Q: The target is the DUF6438 domain-containing protein from Elizabethkingia, and the binder is a nanobody. All structures and outcomes here are computed from modelled interfaces, not measured by experiment.
Target sequence: MDKISISKNPCFGFCPTYTIDILKNGKIYLNAKDHVKNNLKGNYTSELTAEGKKTLASLNLTGLKEKYGERNISDLPSTDVEISFTGGTVQKTNDYGNHGTKELEKLYAFIDSLIENQKWEKVND
Starting binder sequence: QVQLVESGGGLVQAGGSLRLSCAASGSTFSKENMGWYRQAPGKQRELVAAINDEGNTKYADSVKGRFTLSRDNAKNTVYLQMNSLKPEDTAVYYCNVLDRAAYWGQGTQVTVSS

Q: Begin with I51M, in the binder's second binding loop, CDR2 (residues are counted straight along the chain). Ile51 only grazes the target's Phe14. What's the effect of the swap on binding to the target?

A: Neutral, by prediction. Met51 makes the same light contact with the target's Phe14. Both side chains are greasy and similar in size, so little probably changes at this margin of the interface. The starting design remains the running best.

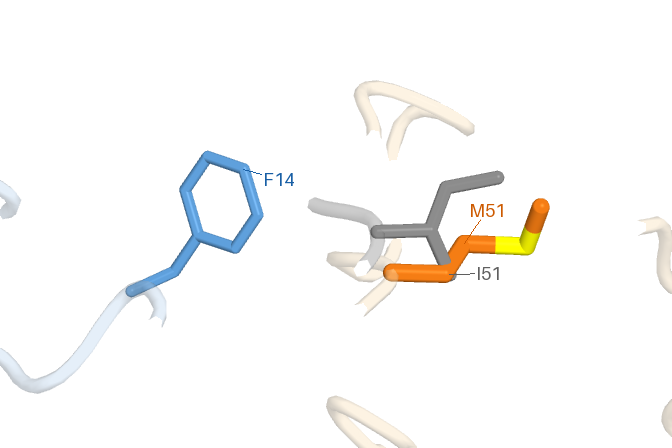
Close-up of I51M, with the old side chain in gray, the new one in orange and the target's Phe14 in blue. Here and below, any dashes link polar atoms that lie close in one sampled model; the description keeps to bonds found in a majority of the models.

Q: Next, K58R and Y59F together, also in CDR2. Lys58 packs against the target's Phe12 and Phe14, and its side chain hydrogen-bonds to the backbone of Gly13. Tyr59 just brushes Phe12. Would this pair strengthen how the binder grips the target?

A: No, predicted binding stays roughly where it was, and the start is kept. Arg58 still packs on both phenylalanines and hydrogen-bonds to the backbone of the target's Phe12 instead of Gly13. Phe59 brushes Phe12 as before. Arginine, like lysine, is long and positively charged, which probably lets it fill the same role.

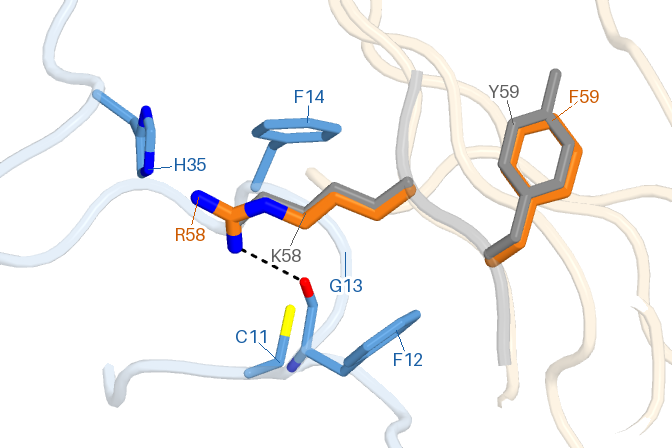
Close-up of K58R and Y59F beside the target's Cys11, Phe12, Gly13, Phe14 and His35.

Q: Now L98Q with A101S, both in the third loop, CDR3. Leu98 lies lightly against the target's Gly13, Phe14, Cys15 and Pro77, while Ala101 skims Pro77, Gly97 and His99. Is this variant likely to hurt the interaction with the target?

A: No, it should actually help, and it becomes the running best. Gln98 now packs on the target's Gly13 and Cys15, and its side chain hydrogen-bonds to the backbone of Phe14. The side chain of Ser101 hydrogen-bonds to the backbone of Asn98. One backbone hydrogen bond, from the binder's Arg45 to the target's Ser74, disappears. Polar side chains probably suit the exposed backbone here, though the two swaps can't be credited separately.

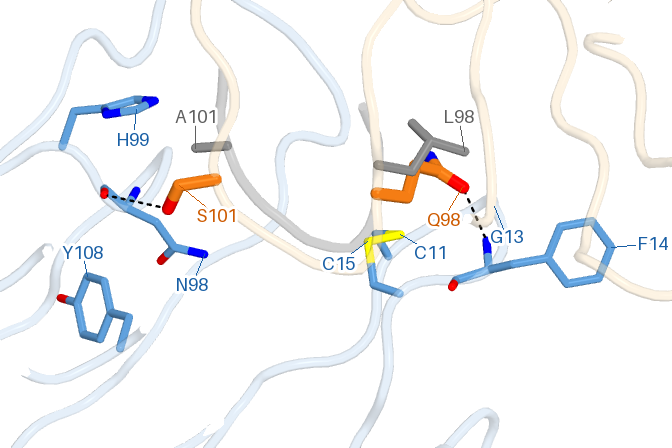
Close-up of L98Q and A101S beside target residues including Gly13, Phe14, Cys15, Asn98 and His99.

Q: On that new running best, take Y59D plus Y103S. Tyr59 still brushes Phe12. Tyr103, in CDR3, packs on the target's His99 and Glu105 and hydrogen-bonds to Lys102 and Glu105. Will the target be bound less tightly?

A: Yes, less tightly, according to the model, so the variant is dropped. Ser103 only grazes His99, and the contacts with Lys102 and Glu105 are gone. Serine is probably too short to replace tyrosine here. Asp59 still sits at the edge of Phe12, but a share of the harm can't be ruled out.

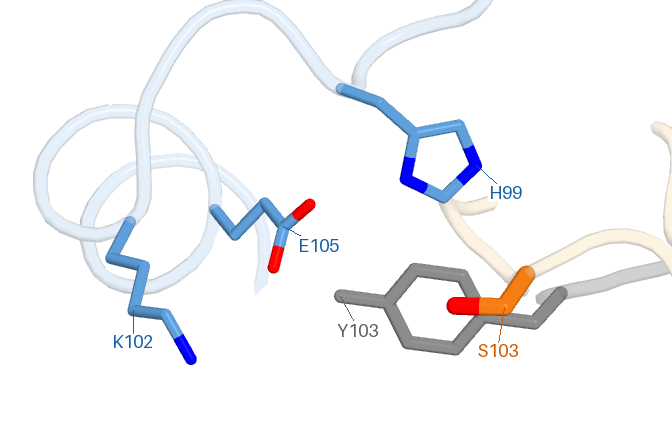
Close-up of Y103S beside the target's His99, Lys102 and Glu105.

Q: Keep Tyr59, then, and try N52I with Y103W. Asn52, in CDR2, packs on the target's Phe14, and Tyr103 has the contacts just described. Characterise the binding outcome.

A: Impaired binding is predicted, and the running best stands. Trp103 keeps the packing on the target's His99 and Glu105 but loses the hydrogen bonds to Lys102 and Glu105. Ile52 packs on Phe14 and adds His35. Elsewhere, the backbone pairing between the binder's Arg45 and the target's Asn72 is lost. The missing polar contacts at 103 are a plausible cause, but the paired swap leaves that open.

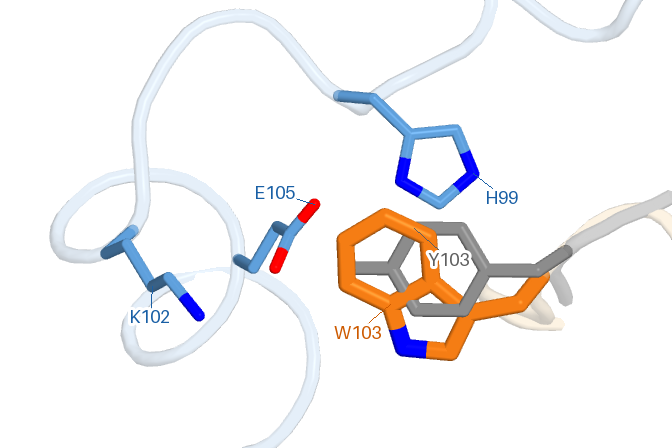
Close-up of Y103W beside the target's His99, Lys102 and Glu105.

Q: What about Y59S and Y103F? Tyr59 is the light toucher of Phe12, and Tyr103 is the residue bonded to Lys102 and Glu105. What's the effect on binding?

A: Negative, as modelled, so neither swap is kept. Phe103 holds no steady contact with the target, and Ser59 touches Phe12 no more than tyrosine did. The binder's Ser101 gains hydrogen bonds to Gly97 and His99, while Arg45 again loses its backbone pairing with Asn72. Phenylalanine is tyrosine without the hydroxyl, so that polar group probably matters, although Y59S could contribute.

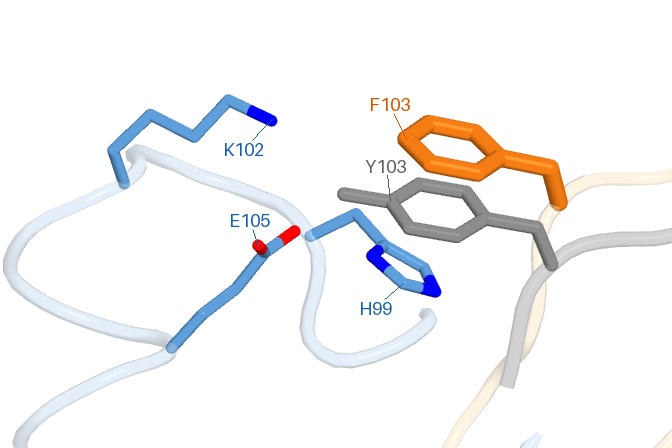
Close-up of Y103F beside the target's His99, Lys102 and Glu105.

Q: Move to the first loop, CDR1, with K31R and E32L. Lys31 hydrogen-bonds through its backbone to the target's Lys37, and Glu32 barely reaches that same lysine. Would this pair strengthen the grip on the target?

A: Yes, it is predicted to strengthen binding, and both swaps join the running best. Arg31 keeps the backbone hydrogen bond to Lys37, while Leu32 has no steady contact. Elsewhere in the binder, Tyr37 now packs on the target's Ile73 and Asn56 on Phe14. The contacts at the two changed positions don't explain the gain, and nothing separates one swap from the other.

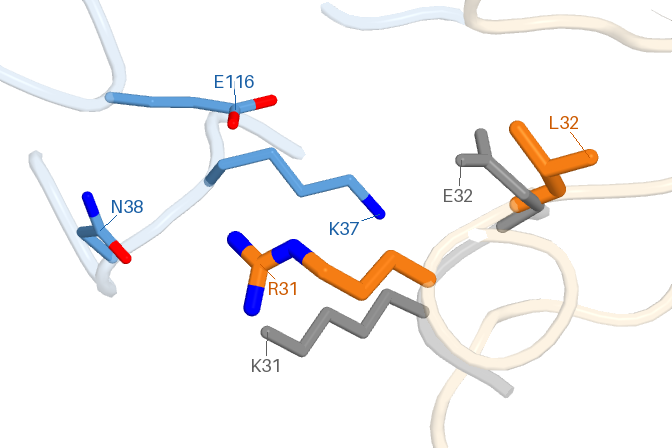
Close-up of K31R and E32L beside the target's Lys37, Asn38 and Glu116.

Q: Now a single swap in CDR3, R100Y. Arg100 packs on the target's Asp112 and forms a salt bridge with Glu116. Is losing that arginine likely to hurt the interaction?

A: No, the prediction is that it helps, and R100Y is carried forward. The salt bridge goes, and Tyr100 instead makes a backbone hydrogen bond to the target's Asn98. Next door, the binder's Ser101 now packs on Pro77 and Gly97 and makes a backbone hydrogen bond to His99, though its side chain lets go of Asn98's backbone. Asn56 and Asp99 also lose some packing. Better placement of Ser101 may outweigh the lost charge pair.

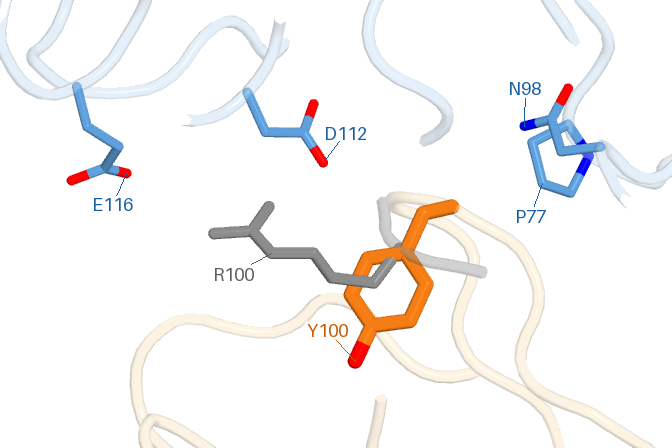
Close-up of R100Y beside the target's Pro77, Asn98, Asp112 and Glu116.

Q: Test that serine directly with S101G. In the running best, Ser101 packs on the target's Pro77 and Gly97, its side chain hydrogen-bonds to Gly97's backbone, and its own backbone bonds to His99. Will the target be bound less tightly?

A: Yes, much less tightly, by prediction, and Ser101 stays. Gly101 merely grazes Asn98. Contacts made by the binder's framework fade too: Tyr37 with Ile73, Arg45 with Asn72 and Leu47 with Ser74. Glycine has no side chain to pack or hydrogen-bond, which probably accounts for at least the local loss.

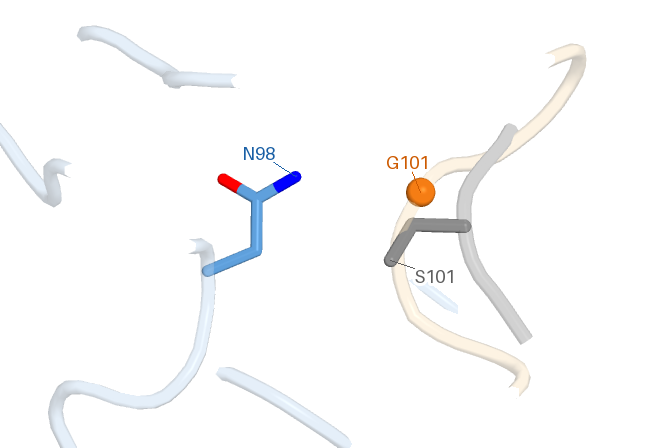
Close-up of S101G beside the target's Asn98, with the old binder laid onto the new pose.

Q: And S101G together with A102G? Ser101 has the contacts just listed, and its neighbour Ala102 lightly touches the target's His99. Characterise the binding outcome.

A: Badly impaired binding is expected, and the running best is unchanged. Gly101 only skims Pro77, Gly97 and His99, and Gly102 skims Gly97 and His99. The binder's Tyr103 loses its hydrogen bond to Lys102, and Arg45 and Leu47 lose backbone bonds, although Arg45 gains one to Ser74. The missing serine side chain is again a likely factor; what A102G adds can't be told.

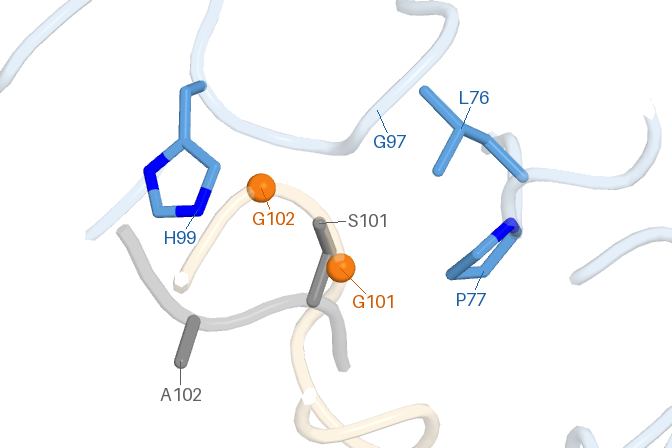
Close-up of S101G and A102G beside the target's Leu76, Pro77, Gly97 and His99.

Q: Back in CDR2, consider N52S with D53S. Asn52 packs on the target's Phe14, and Asp53 barely touches Lys37. What's the effect on binding?

A: Neutral, as far as the model can tell, so the running best keeps Asn52 and Asp53. Ser52 still packs on Phe14, while Ser53 has no steady contact. The binder's Asn56 picks up packing on Phe14, and Tyr37 gives up Ile73. Serine is small and polar, and probably serves well enough where the original contacts are modest.

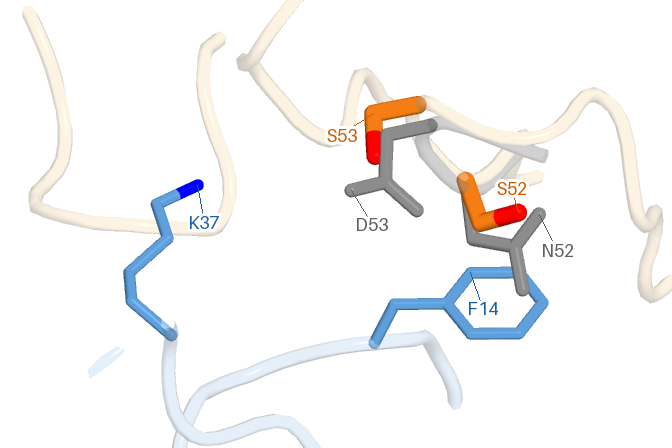
Close-up of N52S and D53S beside the target's Phe14 and Lys37.

Q: Combine N52S with S101G, then. Asn52 packs on Phe14, and Ser101 holds Pro77, Gly97 and His99. Would this variant strengthen the grip on the target?

A: No, it is predicted to weaken the grip severely, and it is set aside. Ser52 keeps its packing on Phe14, but Gly101 only brushes Pro77, Gly97 and Asn98. The binder's Tyr100 gains packing on Asp112, while Tyr37, Arg45 and Leu47 lose the same contacts as with S101G alone. That likeness points to the glycine as the probable main cause.

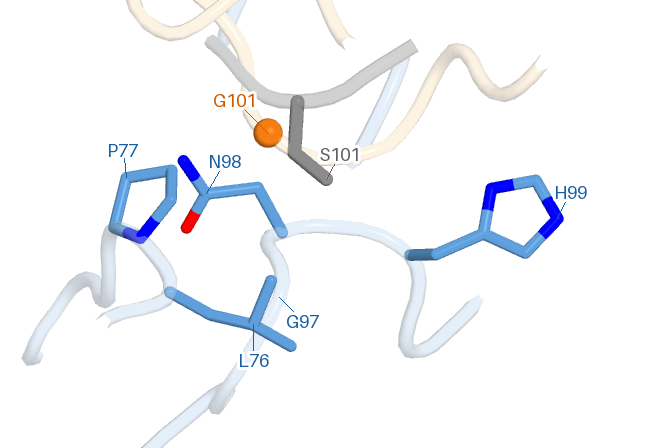
Close-up of S101G beside the target's Leu76, Pro77, Gly97, Asn98 and His99.

Q: Next, A50F, at the start of CDR2. Ala50 is a small residue packed on the target's Phe14. Is a much larger side chain likely to hurt the interaction?

A: Yes, it likely hurts it a great deal, and Ala50 is retained. Phe50 does pack on both Gly13 and Phe14, and a few contacts appear elsewhere. But the binder's Asn33 loses its packing on Phe14, Lys58 its hydrogen bond to Phe12's backbone, and Arg45 its pairing with Asn72. The added bulk probably crowds its neighbours out of place.

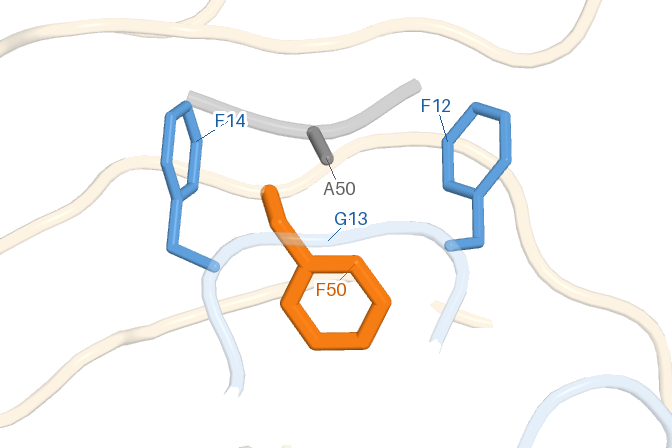
Close-up of A50F beside the target's Phe12, Gly13 and Phe14.

Q: Return to position 100 with Y100K. Tyr100 makes a backbone hydrogen bond to the target's Asn98, and the acidic Asp112 and Glu116 are nearby. Will the target be bound less tightly?

A: Yes, less tightly, in the prediction, so tyrosine remains. Lys100 barely touches Asp112 and Glu116. The binder's Ser101 loses its packing on Pro77 and Gly97 and its backbone bond to His99, though its side chain now bonds to Asn98's backbone. Gln98 and Asp99 gain some packing. Opposite charge alone probably can't repay the contacts lost around Ser101.

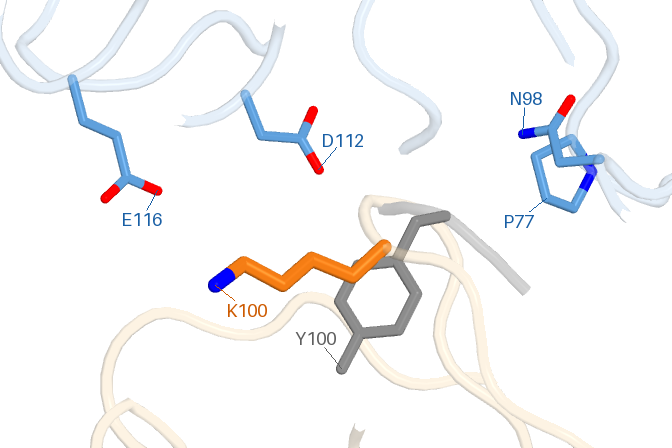
Close-up of Y100K beside the target's Pro77, Asn98, Asp112 and Glu116.

Q: Consider Y100R with S101A. Tyr100 supplies the backbone bond to Asn98, and Ser101 the contacts with Pro77, Gly97 and His99. Characterise the binding outcome.

A: Impaired binding, by prediction, and the running best holds. Arg100 forms a salt bridge with the target's Glu116, but Ala101 only grazes Asn98 and His99. The binder's Asn33 gains a hydrogen bond to Lys37, and Asp99 packs on Pro16. Alanine's side chain cannot hydrogen-bond, a likely part of the loss, though the two swaps aren't separated.

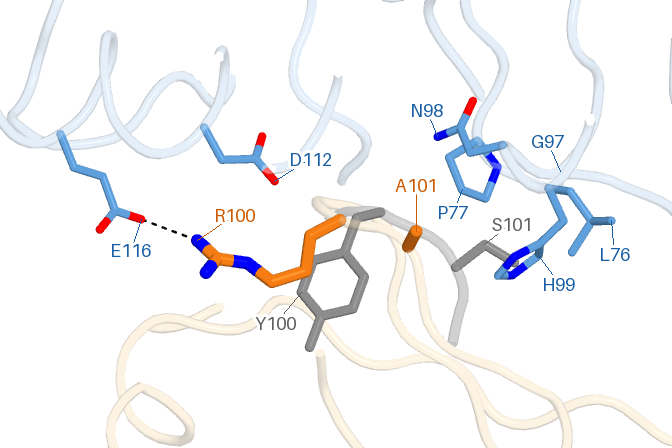
Close-up of Y100R and S101A beside target residues including Pro77, Gly97, Asn98, His99 and Glu116.

Q: Now K58L. In the running best, Lys58's side chain hydrogen-bonds to the backbones of the target's Phe12 and Gly13 and packs on Phe12, Gly13 and Phe14. What's the effect on binding?

A: Negative, and strongly so in the prediction; Lys58 stays. Leu58 still packs on all three target residues but makes no hydrogen bonds. The binder's Tyr37, Arg45 and Leu47 also lose contacts, despite small gains at Gln44, Tyr100 and Ser101. Leucine offers grease without polarity, which probably leaves the target's backbone there unsatisfied.

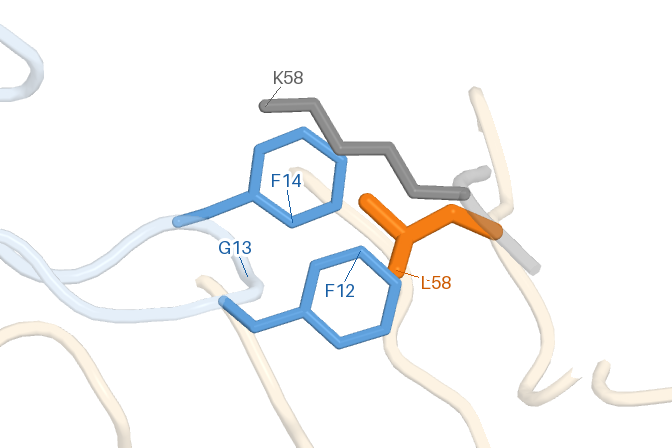
Close-up of K58L beside the target's Phe12, Gly13 and Phe14.

Q: Take L32P with Y100D. Leu32 barely touches the target's Lys37, and Tyr100 has its backbone bond to Asn98. Would this pair strengthen the grip?

A: No, the model expects a far weaker grip, and the pair is rejected. Asp100 sits near the target's Asp112, where like charges probably repel. Pro32 touches Lys37 as lightly as leucine did. The binder's Thr28 and Phe29 gain packing, but Arg31 loses its salt bridge with Glu116, and Tyr37 and Arg45 lose contacts as well. How much each swap costs is unresolved.

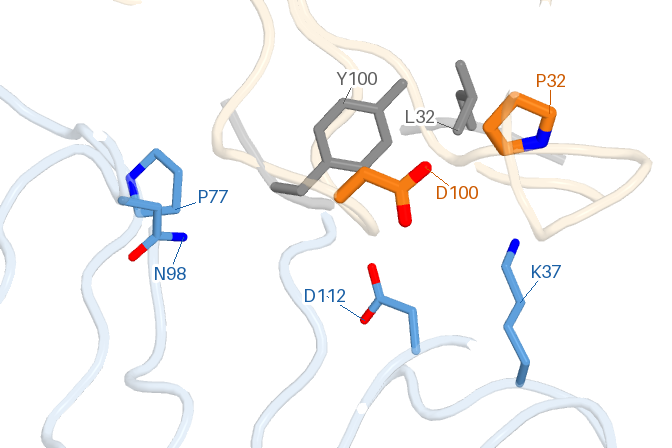
Close-up of L32P and Y100D beside the target's Lys37, Pro77, Asn98 and Asp112.

Q: Which design is the overall best, then?

A: The variant that gained R100Y, carrying K31R, E32L, L98Q, R100Y and A101S. It is predicted to bind far better than the start.
Final binder sequence: QVQLVESGGGLVQAGGSLRLSCAASGSTFSRLNMGWYRQAPGKQRELVAAINDEGNTKYADSVKGRFTLSRDNAKNTVYLQMNSLKPEDTAVYYCNVQDYSAYWGQGTQVTVSS

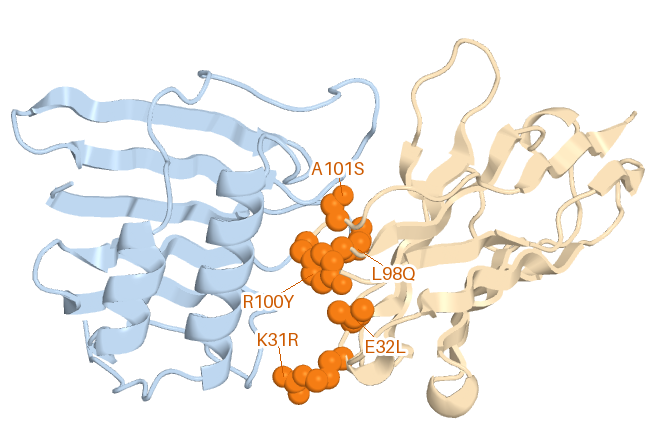
The whole final complex, with the target in pale blue, the binder in pale orange and the side chains that differ from the start as orange spheres.

Q: What does this target want from a binder?

A: The predictions favor polar side chains that reach the target's exposed backbone, set among snug packing. Position 58 wants a long, positively charged residue: lysine works, arginine seems to substitute, and leucine fails. Position 101 wants serine; glycine alone is very costly, and alanine did poorly alongside Y100R. Gln98 looks useful beside Phe14, though it was only tried together with A101S.

Position 100 favors tyrosine over arginine or lysine, despite the acidic residues nearby, and aspartate looks like a poor choice. At 103, keep tyrosine, which combines a ring with a hydroxyl: serine, tryptophan and phenylalanine all came out worse, each with a second swap. Position 50 should stay small. Arg31 with Leu32 is favored as a pair, for reasons the contacts leave unclear.

Positions 51 and 52 appear more forgiving, at least toward methionine and serine respectively. Above all, avoid trading a well-placed hydrogen bond for bulk, grease or an isolated charge.